The target is a Rap1a immunity protein domain-containing protein from Acetobacteraceae.

Target sequence, possibly one domain of the protein: MRALLLALLLVSGGAAAQGPDSTAAILPGCRAHLEGRHDRLEAEGICLGRLAVLLSNLDLIGACPPARPEIRPTLRILVDYMEKRPERWGEPFGRFGAEALRAAWPCPAAGR

Starting binder sequence: MKVVKKKLTRYDDGVLSLELIDEDNARLFIFLLPNEDEDEYPVAVSFDNENGNYEKAKKLAKEYGFDGAKKYSKEELEKILEKYE

The two are predicted to dock like this:
Amino acid sequence: MRALLLALLLVSGGAAAQGPDSTAAILPGCRAHLEGRHDRLEAEGICLGRLAVLLSNLDLIGACPPARPEIRPTLRILVDYMEKRPERWGEPFGRFGAEALRAAWPCPAAGR
Amino acid sequence: MKVVKKKLTRYDDGVLSLELIDEDNARLFIFLLPNEDEDEYPVAVSFDNENGNYEKAKKLAKEYGFDGAKKYSKEELEKILEKYE
Repeated sequence: MRALLLALLLVSGGAAAQGPDSTAAILPGCRAHLEGRHDRLEAEGICLGRLAVLLSNLDLIGACPPARPEIRPTLRILVDYMEKRPERWGEPFGRFGAEALRAAWPCPAAGR
Repeated sequence: MKVVKKKLTRYDDGVLSLELIDEDNARLFIFLLPNEDEDEYPVAVSFDNENGNYEKAKKLAKEYGFDGAKKYSKEELEKILEKYE
């Protein structure tokens, strides 16, 4: 029982769940920025860069902000959404973040 | 990377973002992060690709005057940023 379950989990999920673009990999840098900590500059830069890509592609991801978004408030939206869903931290940050922005900034029905 | 466009953004929270865009629309982000306690700006860098090529990002930022191992004073930053205004 114990050896089969542990071996399957260790082999199958580890690399994919810990990829450099996964939510789990990027989220610590996002927390550091929101907390005003600059002790993890590589992680912080990756987080802010991924956020900047999302903000540059709002039309492609289908989000309709009511005003021009700013870095810190938007990052707070992403982190809140992701912190409530830790079972999904294996997912790519960009896709998960795009979903968070669509939820926060829904476009009018039918986009008309 | 052959830079064809540069974009400087100043955010309300004091973060400065210099975006270097090449002819293939790939982007290097250079973030200048205010440090309230030390009057210094740590530098964070990132490429926009999903492979997380951090070492390439650091090397390229250094070519544009931003050493990721250095904290910058406000005066040093403004001197460097004059090139991008």

Every structure and outcome here is a computed prediction, not a measurement.

## Variant 1: F31→Y

Binder F31, on strand 3, rests against target L48 and G49. Would you expect F31→Y to destabilise the binder–target complex?

Result: Yes, the complex is predicted to be greatly destabilised, and the starting binder remains the working design. No reliable binding pose emerges. Tyrosine adds only a hydroxyl, so this patch of target helix may lack room or a partner for a polar tip.

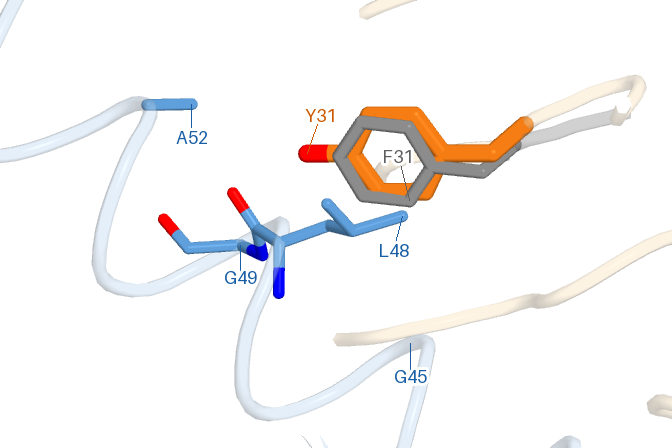
F31→Y is shown near target G45, L48, G49 and A52, with the old side chain gray, the new one orange and target residues blue. In every panel, a dashed line is a polar contact in that particular model; some don't hold up in repeat predictions, and the text doesn't count them.

## Variant 2: L33→A

Binder L33, in a loop, lies against target H38 and E44. Give a verdict on L33→A: tighter, looser, or the same predicted binding?

Result: Much looser, so L33 stays. The binder's placement becomes uncertain. Alanine probably cannot reach the histidine ring and the glutamate's carbon stem, which leucine can cover.

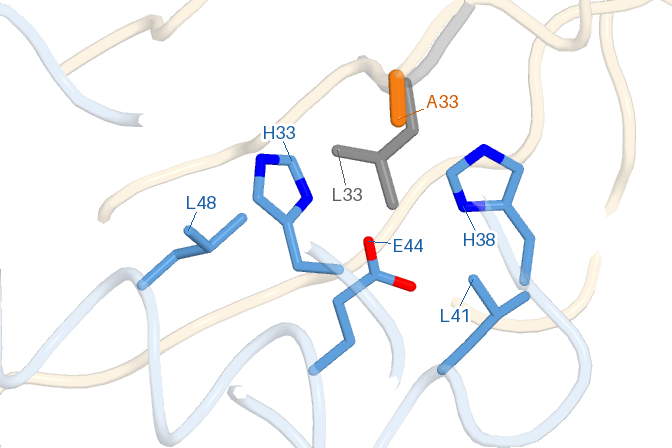
L33→A is laid onto the earlier pose near target H38, L41, E44 and L48.

## Variant 3: D13→Y

Binder D13, also in a loop, only grazes target I71 and R72. Would you expect D13→Y to help this binder engage the target?

Result: No, it is predicted to hinder engagement severely and is dropped. No dependable pose is found. The light original contacts explain little, though a small acid may suit both the loop and the nearby arginine better than a bulky ring.

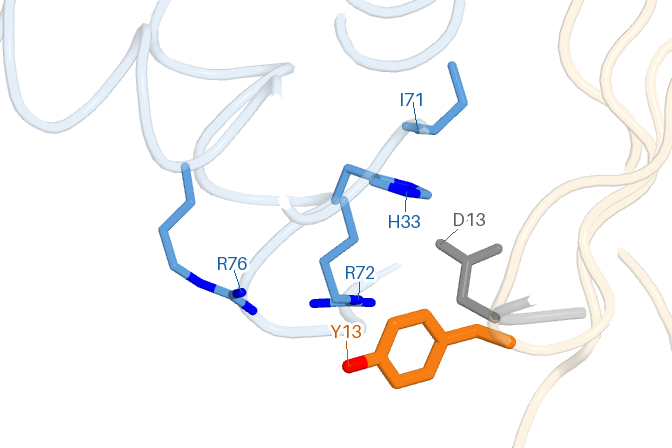
D13→Y is laid onto the earlier pose near target H33, I71, R72 and R76.

## Variant 4: N35→D

Binder loop residue N35 sits against target H38. If you tried N35→D, what outcome for binding would you anticipate?

Result: A predicted improvement, and this becomes the working design. D35 makes no consistent target contact in this model, so contacts do not explain the gain. Aspartate keeps asparagine's shape while adding a negative charge, which might steady the loop or suit the histidine nearby.

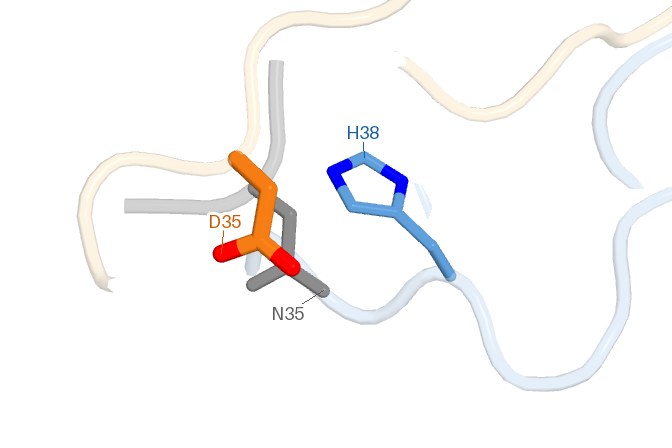
N35→D is shown beside target H38.

## Variant 5: F31→M

The change F31→M puts a flexible, nonpolar chain in place of the binder ring that meets target L48 and G49. Pick the word for its predicted binding: stronger or weaker?

Result: Much weaker, so F31 stays. The model finds no convincing pose. Being hydrophobic seems insufficient here: glycine leaves a flat stretch of helix exposed, which a ring may cover better than a thin chain.

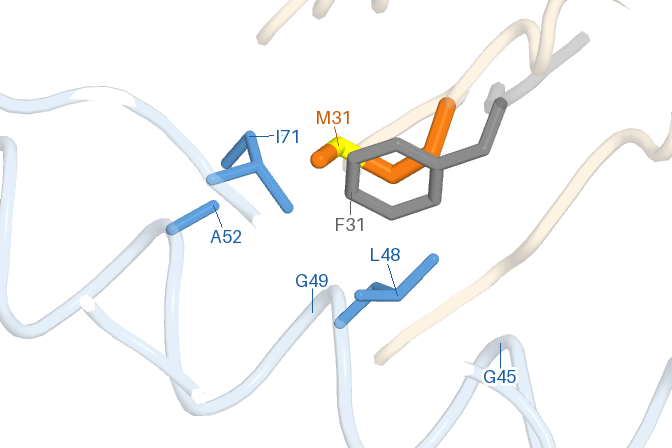
F31→M is shown near target G45, L48, G49, A52 and I71.

## Variant 6: Y54→A

Binder Y54, on helix 1, leans on target E42. Would you expect Y54→A to destabilise the complex?

Result: Yes, the complex is likely destabilised a great deal, and Y54 is kept. A54 has no lasting target contact. Binder S46 now meets target G45, and binder A69 meets target L41, but these additions evidently do not compensate. The large ring may help hold the binder in position.

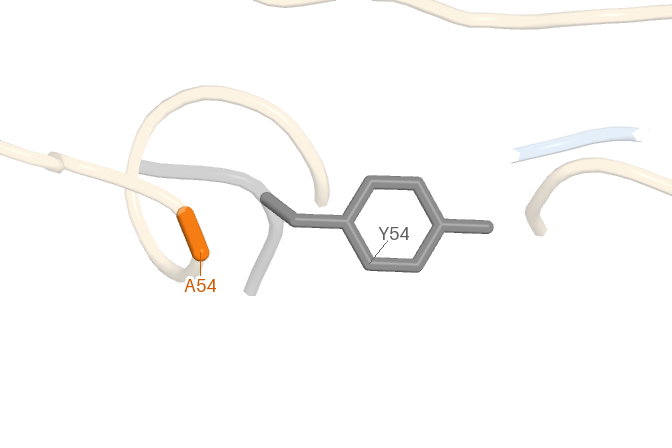
Y54→A is shown with the old binder laid onto the new pose and no target residue close enough to draw.

## Variant 7: F31→E

The change F31→E brings an acid to the binder position facing target L48 and G49. What is your verdict on predicted binding: tighter, looser, or the same?

Result: Far looser, and the change is dropped. No trustworthy pose remains. Burying a carboxylate costs it its surrounding water, and neither leucine nor glycine offers a balancing charge.

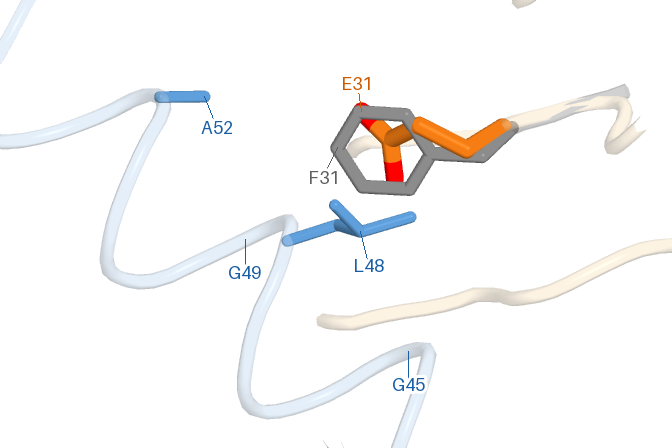
F31→E is shown near target G45, L48, G49 and A52.

## Variant 8: A44→V

Binder A44, on strand 4, lightly brushes target L41 and G45. Would you expect A44→V to help the binder engage?

Result: No, it should hinder engagement badly, so A44 stays. The model cannot place the binder with confidence. A light contact need not mean spare room, and valine's extra methyl groups may keep the strand from settling against the target helix.

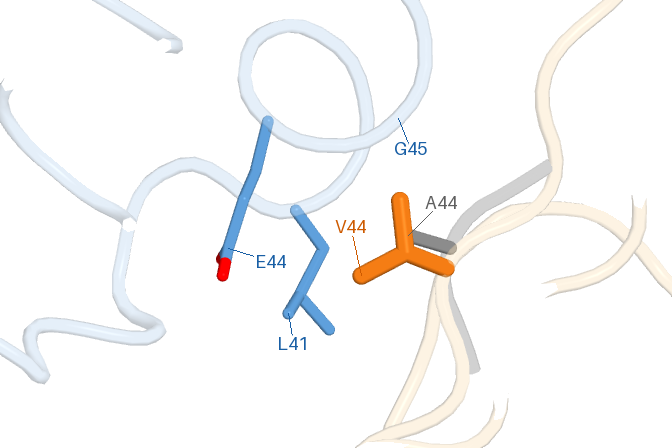
A44→V is shown near target L41, E44 and G45.

## Variant 9: F29→Y

Binder F29, on strand 3, covers target G49, A52 and V53. What would you anticipate for binding if you tried F29→Y?

Result: Essentially no predicted change, and the working design keeps F29. Y29 retains the contact with target A52 but not those with G49 and V53. This site tolerates a hydroxyl where binder position 31 does not, perhaps because the ring's tip can reach water.

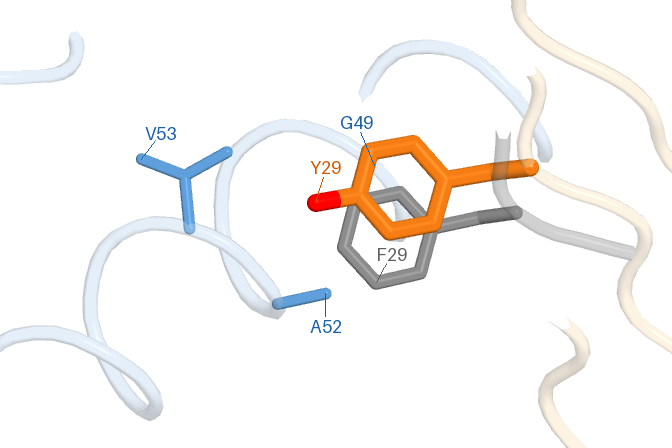
F29→Y is shown near target G49, A52 and V53.

## Variant 10: F31→V

The change F31→V sets a short, branched side chain where the binder's phenylalanine touches target L48 and G49. Is predicted binding stronger or weaker?

Result: Weaker by a wide margin, so F31 remains. Again the pose is unresolved. Valine is probably too short to fill the space. Together with tyrosine, methionine and glutamate, it suggests that this site needs phenylalanine's particular combination of size, flatness and nonpolar character.

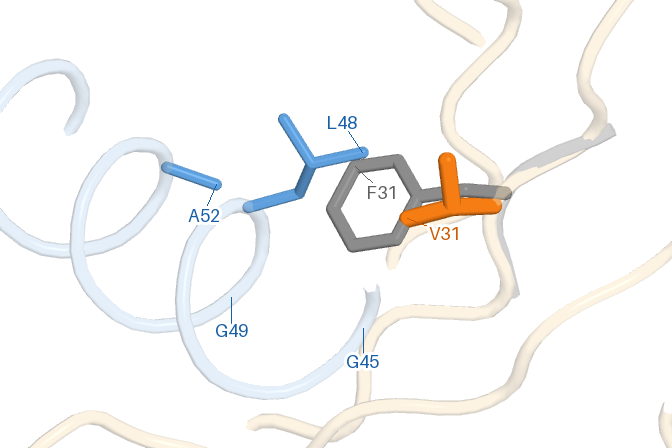
F31→V is laid onto the earlier pose near target G45, L48, G49 and A52.

## Variant 11: E19→R

Binder E19, on strand 2, makes only glancing contact with target S56. Would you expect E19→R to destabilise the complex?

Result: Yes, the complex is likely destabilised, and E19 is kept. R19 forms a hydrogen bond to target S56, so the new contact does not explain the decline. Reversing the charge or confining a long, flexible side chain may cost more than that bond returns.

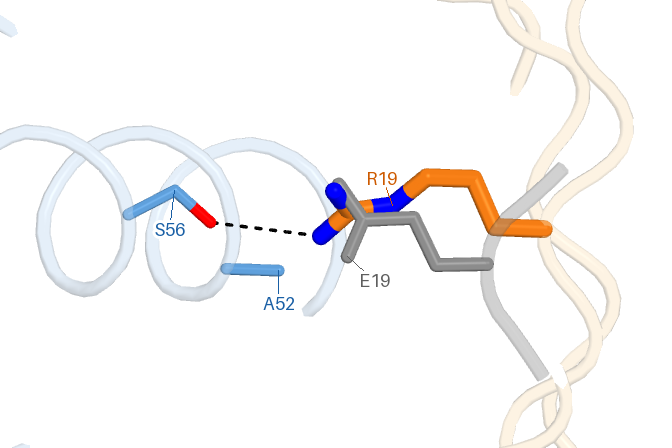
E19→R is shown near target A52 and S56.

## Variant 12: D48→N

Binder loop residue D48 just reaches target R50 and V53. Give your verdict on D48→N: is predicted binding tighter, looser, or the same?

Result: Looser, so D48 stays. N48 holds no regular contact with the target. The two side chains are nearly the same shape, which points to the lost negative charge: aspartate can attract target R50 even without close contact.

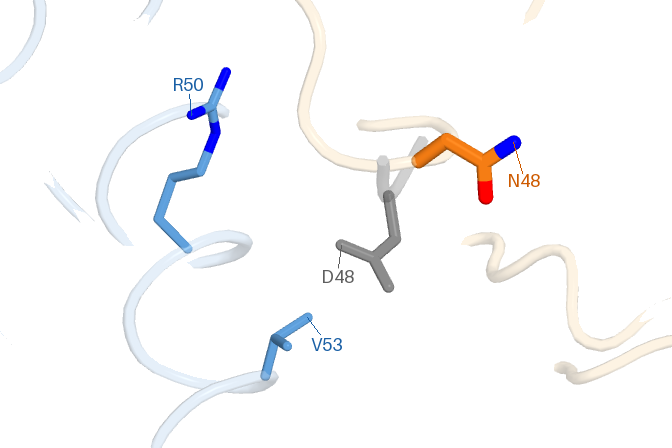
D48→N is shown near target R50 and V53.

## Variant 13: Y54→K

The change Y54→K places a positive charge on the binder helix, where tyrosine meets target E42. Would you expect it to help engagement?

Result: No, it should hinder engagement, and Y54 stays. K54 forms no lasting contact with the glutamate or any other target residue. Elsewhere, binder S46 meets target G45 and binder D48 gains a salt bridge to target R50. As with alanine, losing the ring's broad surface seems to outweigh the new contacts.

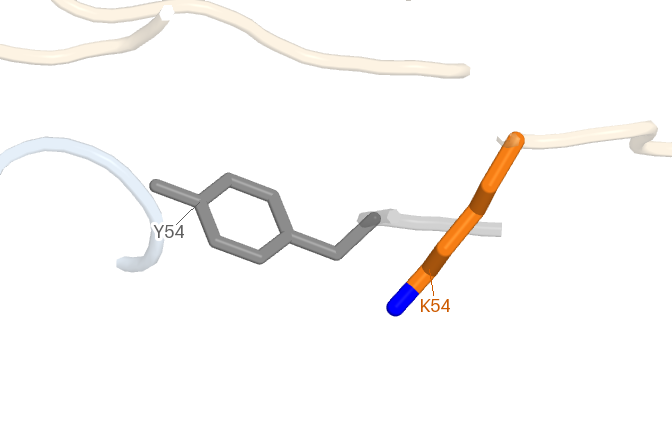
Y54→K is shown with the old binder laid onto the new pose and no target residue within drawing range.

## Variant 14: E40→T

Binder E40 lies in a loop and has no consistent contact with the target. If you tried E40→T, what would you anticipate for binding?

Result: An improvement is predicted, and T40 joins D35 in the working design. T40 makes no regular target contact either, so any explanation is indirect. Removing a charge from this acidic loop may help it position binder P42, which touches target H38 and L41.

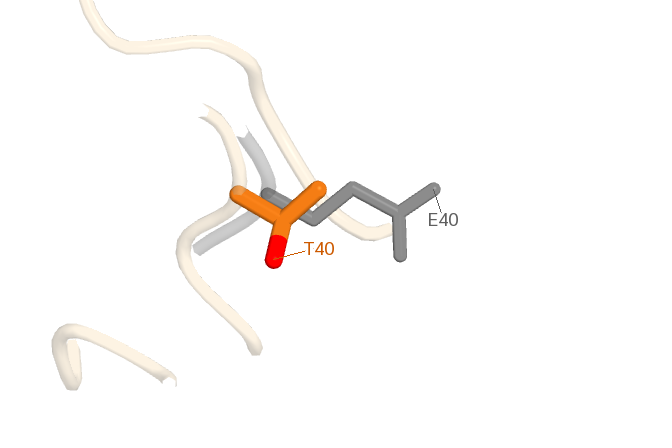
E40→T is shown with no target residue near enough to draw.

## Variant 15: D35→S

In the current working design, binder D35 rests against target H38. Pick the word for predicted binding after D35→S: stronger or weaker?

Result: Much weaker, so D35 is retained. S35 loses touch with the histidine, although binder A69 gains a contact with target L41. Serine is shorter and uncharged. Since aspartate also outperforms asparagine, the charge probably matters, and reach may too.

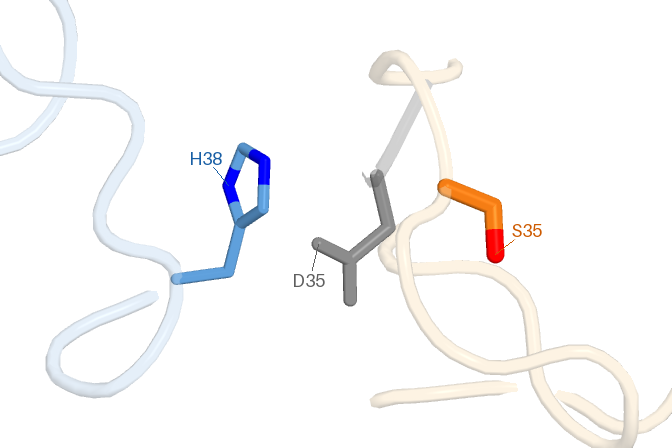
D35→S is shown beside target H38.

## Variant 16: S17→Q

Binder S17, on strand 2, makes no sustained contact with the target. Would you expect S17→Q to destabilise the complex?

Result: No, the complex is likely stabilised, and Q17 enters the working design. The longer side chain lightly touches target A52 and I71. It may fill a gap between them while remaining comfortable in water, though such faint contacts make this explanation tentative.

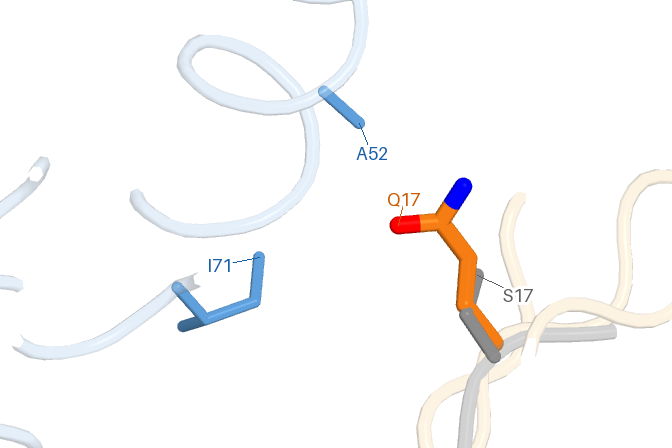
S17→Q is shown near target A52 and I71.

## Variant 17: A44→R

The change A44→R puts a long, charged side chain where the binder's alanine skims target L41 and G45. Your verdict on predicted binding: tighter, looser, or the same?

Result: Far looser, so A44 stays. R44 hydrogen-bonds to target H38, lies against target L41 and E44, and forms a salt bridge with E44. Meanwhile binder L33, D35 and P42 all lose their contact with H38. Arginine seems to gain its contacts at its neighbours' expense, and, like valine, it suggests that added bulk fits poorly here.

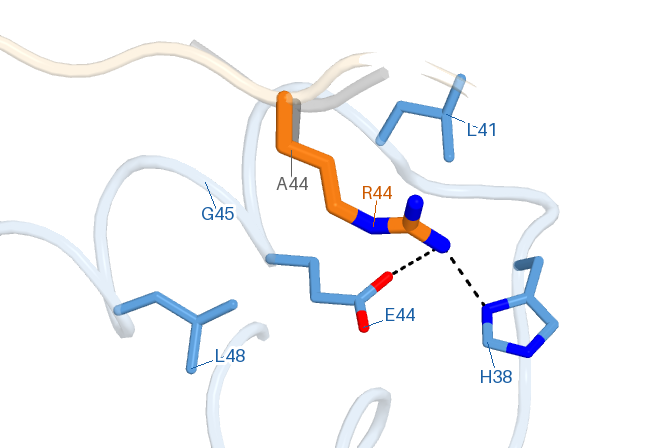
A44→R is shown near target H38, L41, E44, G45 and L48.

## Variant 18: Y11→M

Binder Y11, on strand 1, lies across target E70 and I71. Would you expect Y11→M to help the binder engage?

Result: No, predicted engagement seems unaffected, and Y11 is kept. M11 touches target I71 but not E70. Binder D12 loses its backbone hydrogen bond to target E70, but now rests against I71 and hydrogen-bonds to the backbone of I71 and R72. This rearrangement may offset the loss of the ring.

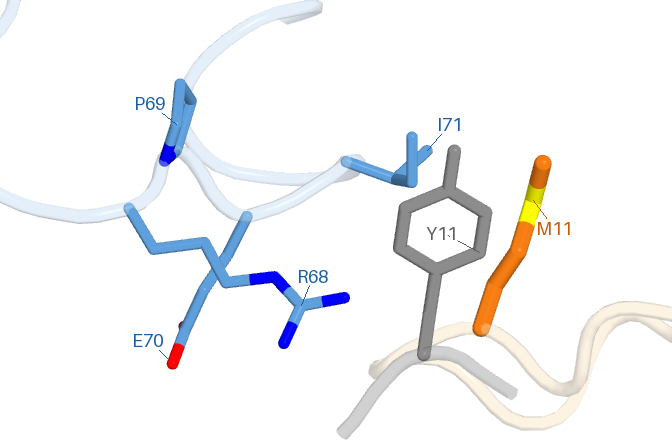
Y11→M is shown near target R68, P69, E70 and I71.

## The final design

The best design overall is variant 16, which carries N35→D, E40→T and S17→Q. It is predicted to bind far better than the starting binder, and its interface is modelled with confidence.

Final binder sequence: MKVVKKKLTRYDDGVLQLELIDEDNARLFIFLLPDEDEDTYPVAVSFDNENGNYEKAKKLAKEYGFDGAKKYSKEELEKILEKYE

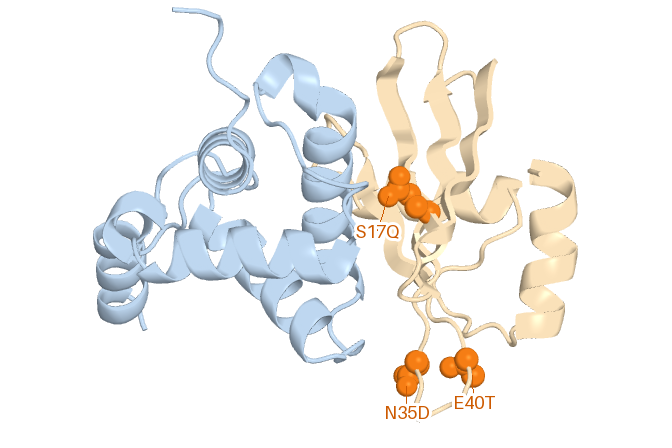
The final complex is shown with the target pale blue, the binder pale orange and the side chains that differ from the start as orange spheres.

## What this target wants from a binder

The predictions favor aromatic rings over the target helix around L48, G49, A52 and V53. Binder position 31 does best with phenylalanine, while position 29 accepts phenylalanine or tyrosine. Nearby, they favor a small alanine at binder position 44 and a tyrosine at 54, against target E42.

Around target H38, the favored arrangement is binder L33, D35 and P42, with threonine preferred to glutamate at position 40. The predictions also favor keeping the binder's acids at 13, 19 and 48, and a glutamine at 17 that reaches toward target A52 and I71. Binder position 11, beside target I71, can be tyrosine or methionine.

Hydrogen bonds complete the modelled interface. The backbones of binder R10, D12 and F47 bond to target R68, E70 and R50, respectively. Binder D13 and S46 bond to the backbone of target R72 and G45, and binder N51 bonds to target D21. Of these binder positions, only 13 is tested by a change.

The predictions argue against replacing binder F31, enlarging A44, shrinking L33, removing the ring of Y54 or giving up those acids. They also discourage judging a change by its new contacts alone: arginine at binder position 19 or 44 adds a hydrogen bond, yet weakens predicted binding.